Nanobody edits against a PqqA binding protein

The target is a PqqA binding protein from Piscirickettsiaceae, or possibly one domain of it, and the binder is a nanobody (VHH).

Target sequence: MSIQATSVPQLSPTYRLQWEEAQNMFVLLYPEGLIELNQSSAEILQVCDGKNNVTDIVSALEKKFDTTGLENDINNFLNTALGNGWITQSA

Starting nanobody: EVQLVESGGRLVRTGGSLRLSCAASGFTSSNYPAGWFRQAPGKEREVVAAILDSGGRTWHADSVKGRFTISRDNAKNTVYLQMNSLKPEDTAVYYCAAADGRDGGIVPFTYWGQGTQVTVSS

Predicted starting complex, target first:
Amino acid sequence: MSIQATSVPQLSPTYRLQWEEAQNMFVLLYPEGLIELNQSSAEILQVCDGKNNVTDIVSALEKKFDTTGLENDINNFLNTALGNGWITQSA
Amino acid sequence: EVQLVESGGRLVRTGGSLRLSCAASGFTSSNYPAGWFRQAPGKEREVVAAILDSGGRTWHADSVKGRFTISRDNAKNTVYLQMNSLKPEDTAVYYCAAADGRDGGIVPFTYWGQGTQVTVSS
């Protein structure tokens, strides 16, 4: 099932984000491994809290970075994250 | 055939130190990602530390930073976990793990050892 504007994504319960100061990046930790994240992926996952829908997430990140046109990139990432099991969604 | 054998787990006092070893065989080079995981009774397995290539790029969980250090000896195909300032909450079975390689940023650990018990007494 793909991400839609009304979807409410949430980091999967066994996954955690951690900042790595030595490498200046976030990593996503899970029971069988880890994933090195670029900054944009980490910023998106930090707002996948089970409270914001995709429209809210796009708005929040465009405001935070003082830019527009993030919707496709955010949707592409969220669909990848959903397919890999990094996030779950409701609604 | 890839095999990982952990050793060095034992009982230690709070504040003590311990070094775990993971002897690897069956890899064609030393350039494989490796890591240490742990699982305490009734808890989910968690990653403790990883070393992502032969050049020694490392990652450590926040709960162990400053206390644990992952390293490797490429000539011996051995991965180590130096554990200092041990606490009772570090009590767990520690597993060595390895991957054939990386897929972009993803490190899919598919090889696992049998585990070595570390117990930290108060």

The site lies mainly on target strands, which carry hydrophobic V27, L29, L34 and I35, aromatic Y30, polar Q18, and acidic E20 and E36. A connecting target loop adds P31 and another acid, E32.

Numbering runs sequentially along each chain, not by an antibody scheme, and residues belong to the binder unless marked as the target's. Every structure and every effect on binding described here comes from computation, not experiment. Each mutant is made from, and compared with, the current lead, initially the starting nanobody.

1. R102S shortens a CDR3 arginine that forms a salt bridge with target E36. True or false: this mutant binds less well than the current lead? Prediction: false; it binds about as well. S102 has no steady target contact, and the hydrogen bond from W59 to target E20 also goes. The salt bridge appears dispensable, but the edit is not kept.

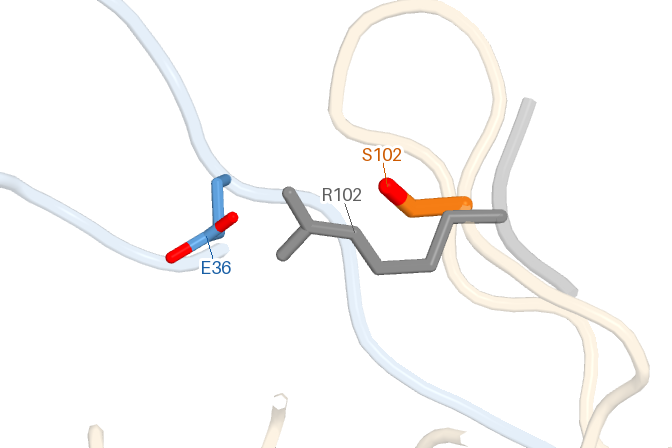
R102S beside target E36, with the old side chain in gray, the new one in orange and the target in blue. Dashes in these pictures mark polar contacts in a single prediction; the discussion ignores those that don't recur across predictions.

2. I106V trims a CDR3 side chain that rests against target I35 and W86. Is the mutant expected to keep, gain or lose binding? Prediction: likely to keep it, and the current lead stays. The mutant cannot be placed reliably on the target, so whether valine preserves those contacts is unknown.

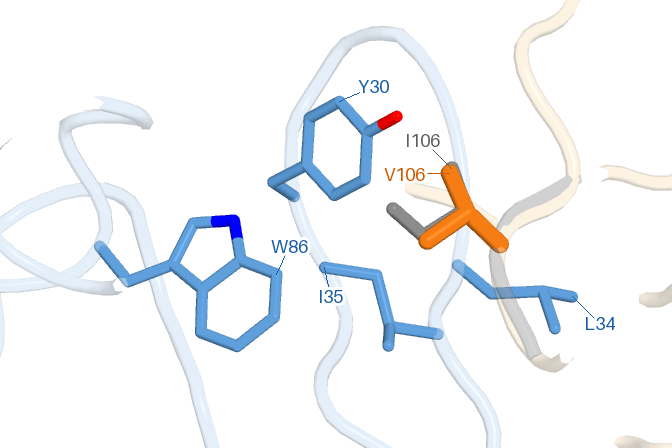
I106V with target Y30, L34, I35 and W86.

3. F109L replaces a CDR3 aromatic ring lying against target E32 and G33. Is binding enhanced? Prediction: no, diminished, so F109 stays. The mutant's bound arrangement is uncertain. A flat ring may cover the exposed backbone around a glycine better than a branched leucine can.

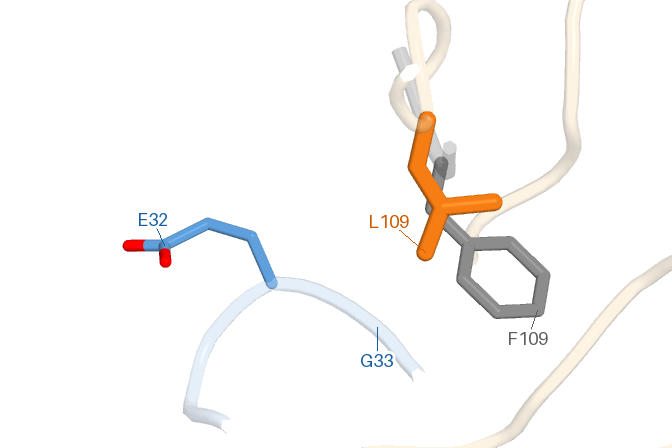
F109L laid onto the earlier design's pose, with target E32 and G33.

4. R57E reverses the charge of a CDR2 residue that touches target Q23 and forms a salt bridge with target E36. What is the effect on affinity? Prediction: affinity decreases, and R57 is retained. No dependable model of the complex emerges, but an acid facing target E36 would plausibly turn attraction into repulsion.

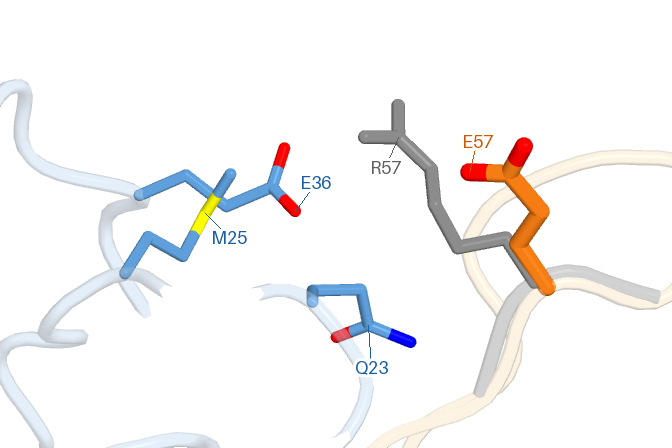
R57E laid onto the earlier design's pose, with target Q23, M25 and E36.

5. R102S and D103K together remove the CDR3 arginine paired with target E36 and put a positive charge on its neighbour, which has no steady target contact. Will the target be bound less tightly? Prediction: no, about equally tightly. Neither new residue settles against the target, and W59 again loses its hydrogen bond to target E20. The relocated charge seems to find no partner, and neither edit is kept.

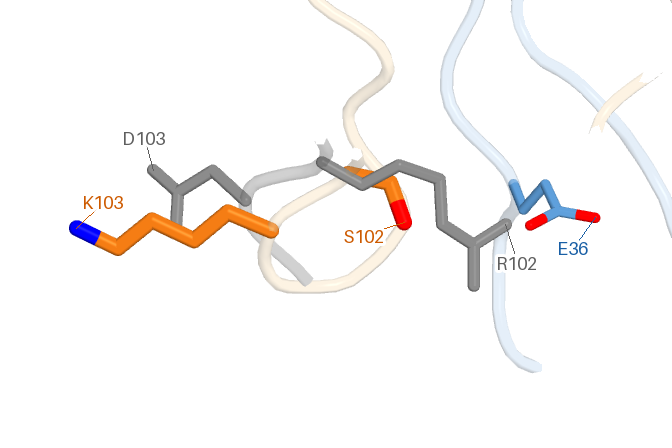
R102S and D103K with target E36.

6. P108K puts lysine in place of a CDR3 proline that only grazes target Y30. True or false: the binder no longer holds the target as well as the current lead does? Prediction: false; it binds far better, and this mutant becomes the current lead. K108 only brushes target Y30 and E32, but the backbone of V107 gains a hydrogen bond to target Y30. Meanwhile R45 loses its salt bridge with target E32, and T58 and W59 lose hydrogen bonds to target Q23 and E20, respectively. Removing proline's ring may free the loop backbone to fit better, and a positive charge may suit the acidic surroundings.

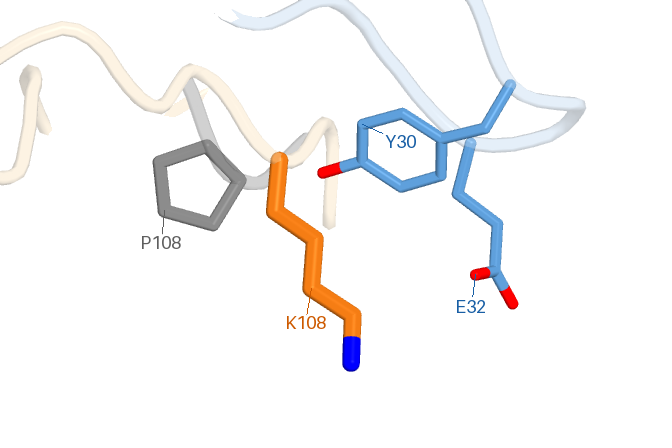
P108K with target Y30 and E32.

7. L52I in CDR2 and V107I in CDR3 alter side chains that both lean on target L34; the V107 backbone also hydrogen-bonds to target Y30 and L34. Should this mutant keep, gain or lose binding? Prediction: likely to gain, and both edits enter the current lead. I107 preserves valine's contacts, I52 lightly touches target L34 and E36, and F109 now reaches target L34, although D62 comes near the like-charged target E20. A snugger hydrophobic fit around target L34 is plausible, but neither edit can be credited alone.

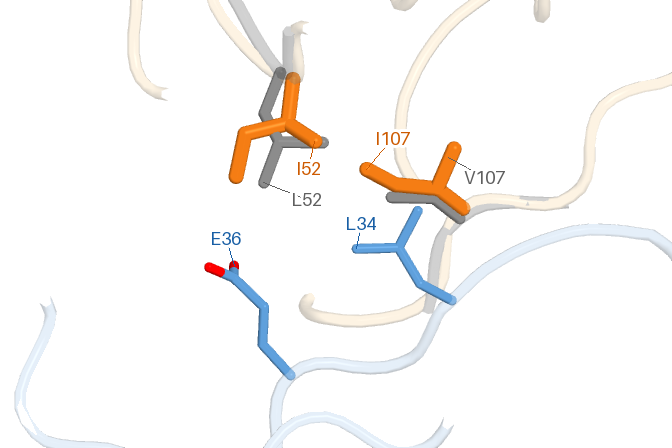
L52I and V107I with target L34 and E36.

8. T28P introduces proline at a CDR1 position with no steady target contact. Does it enhance binding? Prediction: no, binding is essentially unaltered. P28 likewise stays clear of the target, which probably explains the indifference. The edit is not carried forward.

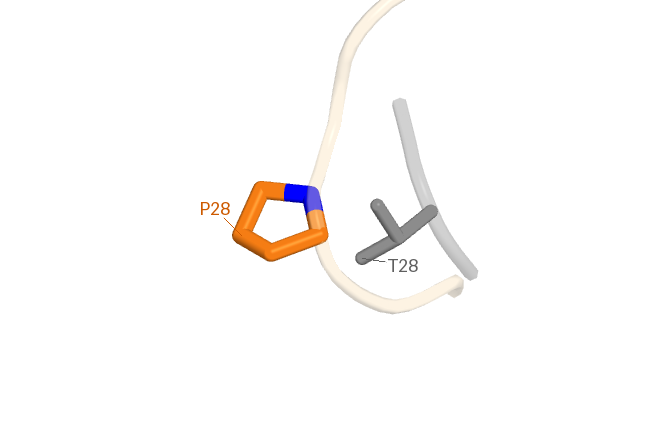
T28P, with no target residue near enough to be drawn.

9. I107N makes a polar residue of the isoleucine that sits against target L34 and hydrogen-bonds through its backbone to target Y30 and L34. How does affinity respond? Prediction: it decreases sharply, so I107 stays. N107 still touches target L34 and pairs with its backbone, but the bond to target Y30 disappears. W112 gains contact with target E32, and D62 no longer sits close to target E20. The likely cost is burying a polar amide against a hydrophobic side chain.

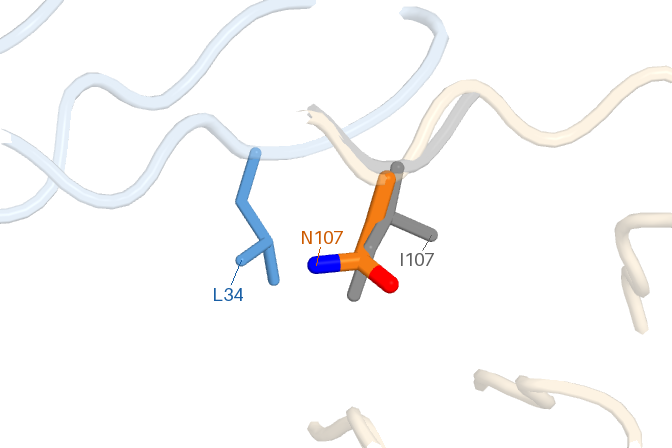
I107N with target L34.

10. G105Y adds a large ring to a CDR3 glycine whose backbone hydrogen-bonds to that of target E36. Will the target be held less tightly? Prediction: yes, less tightly, and G105 remains. Y105 keeps the backbone bond and lies against target E36. Elsewhere, W59 loses contact with target L34, W112 meets target E32, and D62 parts from target E20. Glycine's small size or backbone freedom may help the binder seat properly.

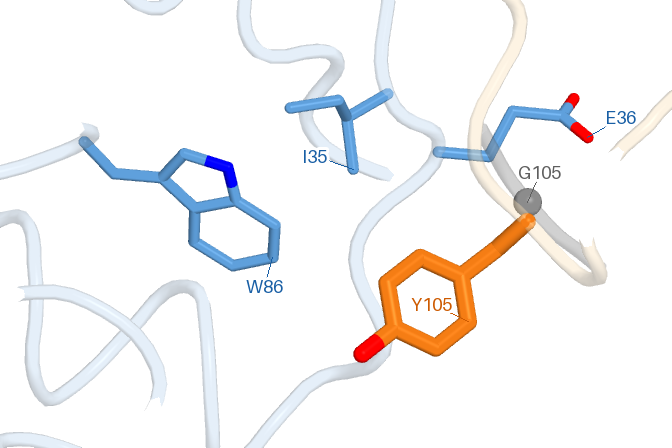
G105Y with target I35, E36 and W86.

11. K108P restores proline where lysine lightly touches target Y30 and E32. True or false: this mutant binds less well than the current lead? Prediction: true, far less well, so K108 is kept. P108 has no steady target contact, I107 loses its backbone bond to target Y30, and H60 and D62 lose theirs to target Q18. Contacts gained by T58 with target Q23 and W112 with target E32 do not compensate. The reversal supports the idea that proline constrains this loop unfavorably.

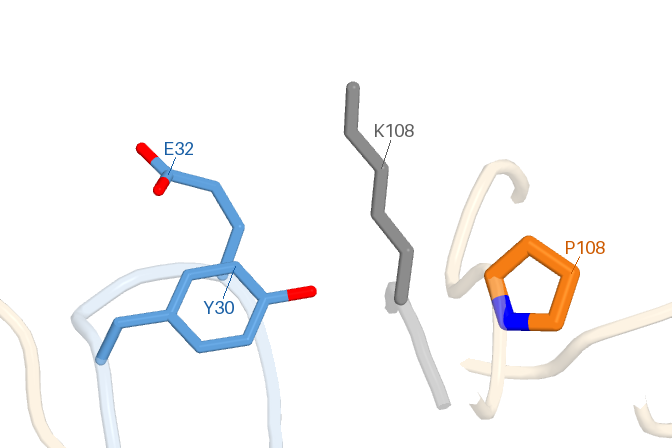
K108P with target Y30 and E32.

12. I107G and K108L remove the side chain resting on target L34 and replace the lysine that skims target Y30 and E32. Is binding expected to be kept, gained or lost? Prediction: likely lost, by a large margin, and both edits are dropped. The mutant has no reliable placement. Losing hydrophobic cover at 107 could be responsible, as could a floppier loop or the missing charge; the pair does not separate these.

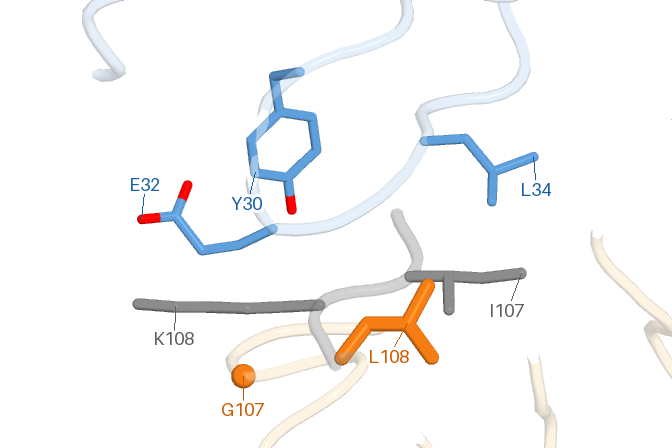
I107G and K108L laid onto the earlier design's pose, with target Y30, E32 and L34.

13. D100E lengthens a CDR3 acid with no steady target contact, while K108P replaces the lysine near target Y30 and E32. Is binding enhanced by the pair? Prediction: no, greatly diminished, and the current lead stands. Neither new residue engages the target. W112 gains contact with target E32, but backbone bonds vanish from D62 to target Q18, I107 to target Y30 and F109 to target E32. Since K108P alone carries a large predicted loss, it probably accounts for this one.

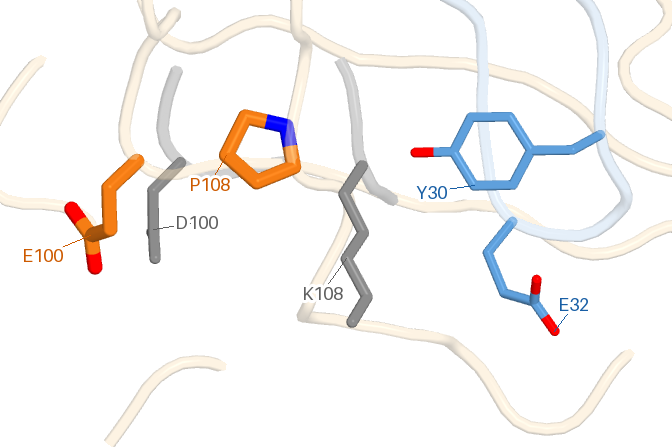
D100E and K108P with target Y30 and E32.

14. P33L exchanges a CDR1 proline that has no steady target contact for leucine. What happens to affinity? Prediction: affinity increases, and the mutant becomes the current lead. L33 makes no lasting contact either. W112 gains contact with target E32, while H60 loses its backbone bond to target Q18 and F109 leaves target L34. These contacts do not explain the gain, which may arise indirectly through loop shape.

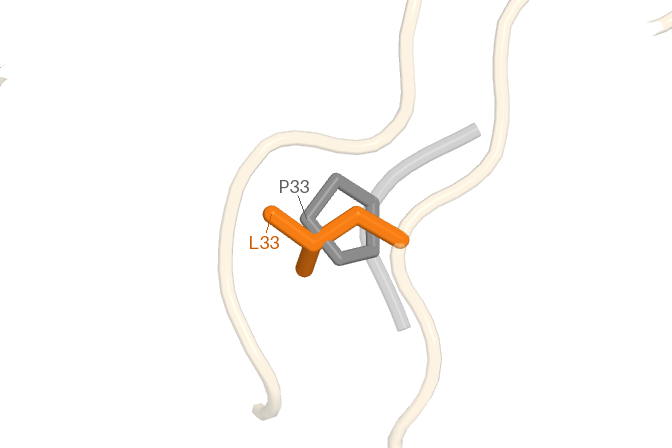
P33L, with no target residue near enough to be drawn.

15. T28P, at a position still lacking steady target contact, now comes in a CDR1 that carries L33. Will the target be bound less tightly? Prediction: no, about equally tightly, and the edit is left out. P28 stays off the target. H60 regains its backbone bond to target Q18, which suggests that this bond matters little by itself.

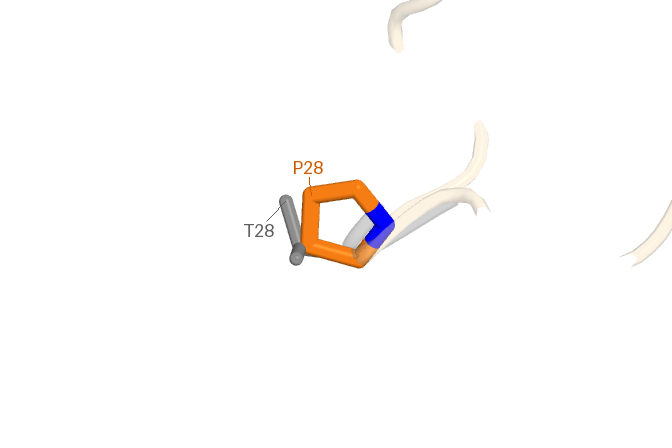
T28P, with no target residue within drawing distance.

16. W59L and I107M come together. W59, in CDR2, hydrogen-bonds to target E20 and lies across target E20, L29 and L34; I107 touches target L34 and bonds through its backbone to target Y30 and L34. True or false: binding falls below that of the current lead? Prediction: false; it is about the same, and neither edit is adopted. L59 contacts target E20 and V27. M107 keeps its hold on target L34 and reaches target E36, but loses the bond to target Y30. Elsewhere, R57 touches target Q23, and H60 gains a bond to target Q18 as D62 loses one. Both replacements may be tolerated because they are hydrophobic, or one may offset the other.

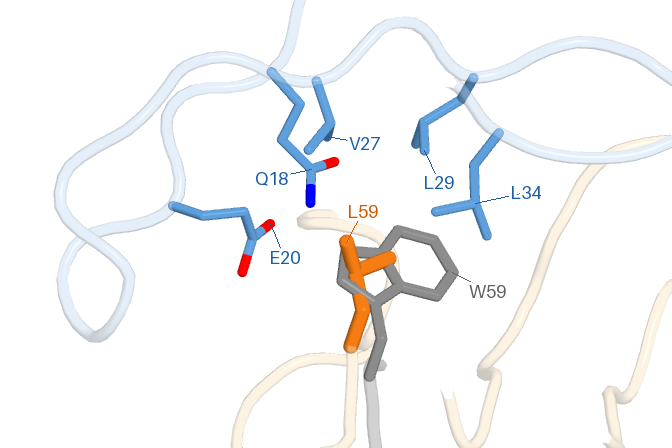
W59L with target Q18, E20, V27, L29 and L34.

17. K108P replaces the lysine near target Y30 and E32, this time with L33 present. Should the mutant keep, gain or lose binding? Prediction: likely to lose a great deal, so K108 stays. The complex is too uncertain to read new contacts from, but the proline penalty appears to persist despite the altered CDR1.

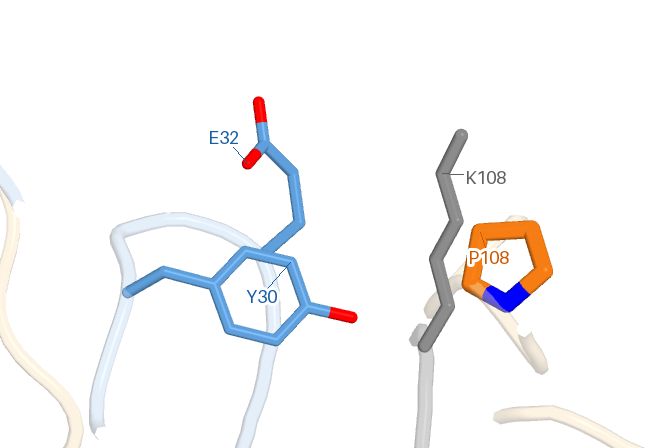
K108P laid onto the earlier design's pose, with target Y30 and E32.

18. G105K and I107L change the glycine paired with the backbone of target E36 and the isoleucine resting on target L34. Is binding enhanced? Prediction: no, diminished, and neither edit is kept. The backbone bonds at both positions survive. K105 lies against target E36 without forming a salt bridge, and the L107 side chain no longer nestles against target L34. Added bulk at 105, as with G105Y, or altered branching at 107 could be the cause.

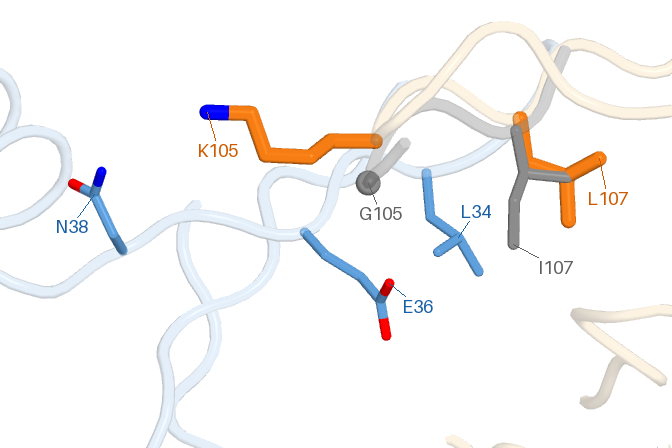
G105K and I107L with target L34, E36 and N38.

The best design overall is mutant 14, which carries P33L, L52I, V107I and P108K. It is predicted to bind far better than the starting nanobody, and its interface is modelled with confidence.

Final sequence: EVQLVESGGRLVRTGGSLRLSCAASGFTSSNYLAGWFRQAPGKEREVVAAIIDSGGRTWHADSVKGRFTISRDNAKNTVYLQMNSLKPEDTAVYYCAAADGRDGGIIKFTYWGQGTQVTVSS

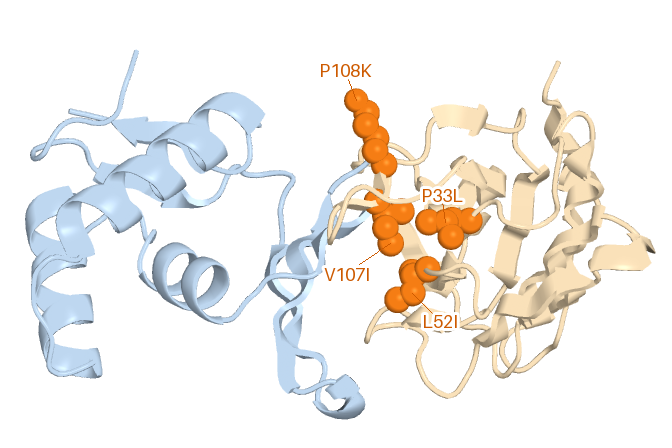
The whole final complex, with the target in pale blue, the binder in pale orange and the side chains that differ from the start as orange spheres.

The predictions favor a CDR3 that runs along the target's backbone, with G105, I107 and F109 hydrogen-bonding to target E36, L34 and E32, respectively. They favor glycine at 105, an aliphatic residue at 106 by target I35 and W86, a hydrophobic side chain such as isoleucine at 107, and phenylalanine over leucine at 109. Lysine is strongly preferred to proline at 108, though the roles of charge and backbone freedom remain unseparated. The accompanying bond from 107 to target Y30 is unlikely to be the whole explanation, since mutant 16 fares about as well without it.

Around this loop, I52 and W59 add hydrophobic cover to target L34, positive R57 meets target E36, and leucine is favored over proline at 33 despite lacking steady contact. The R102 salt bridge appears optional. The framework also takes part in the model, though no edit tests it: F37, R45 and W112 meet the target's P31 to G33 turn, D62 bonds to target Q18, and K65 pairs with target E20. The predictions argue most strongly against proline at 108 and polar asparagine at 107, and also against bulk at 105 and an acid at 57.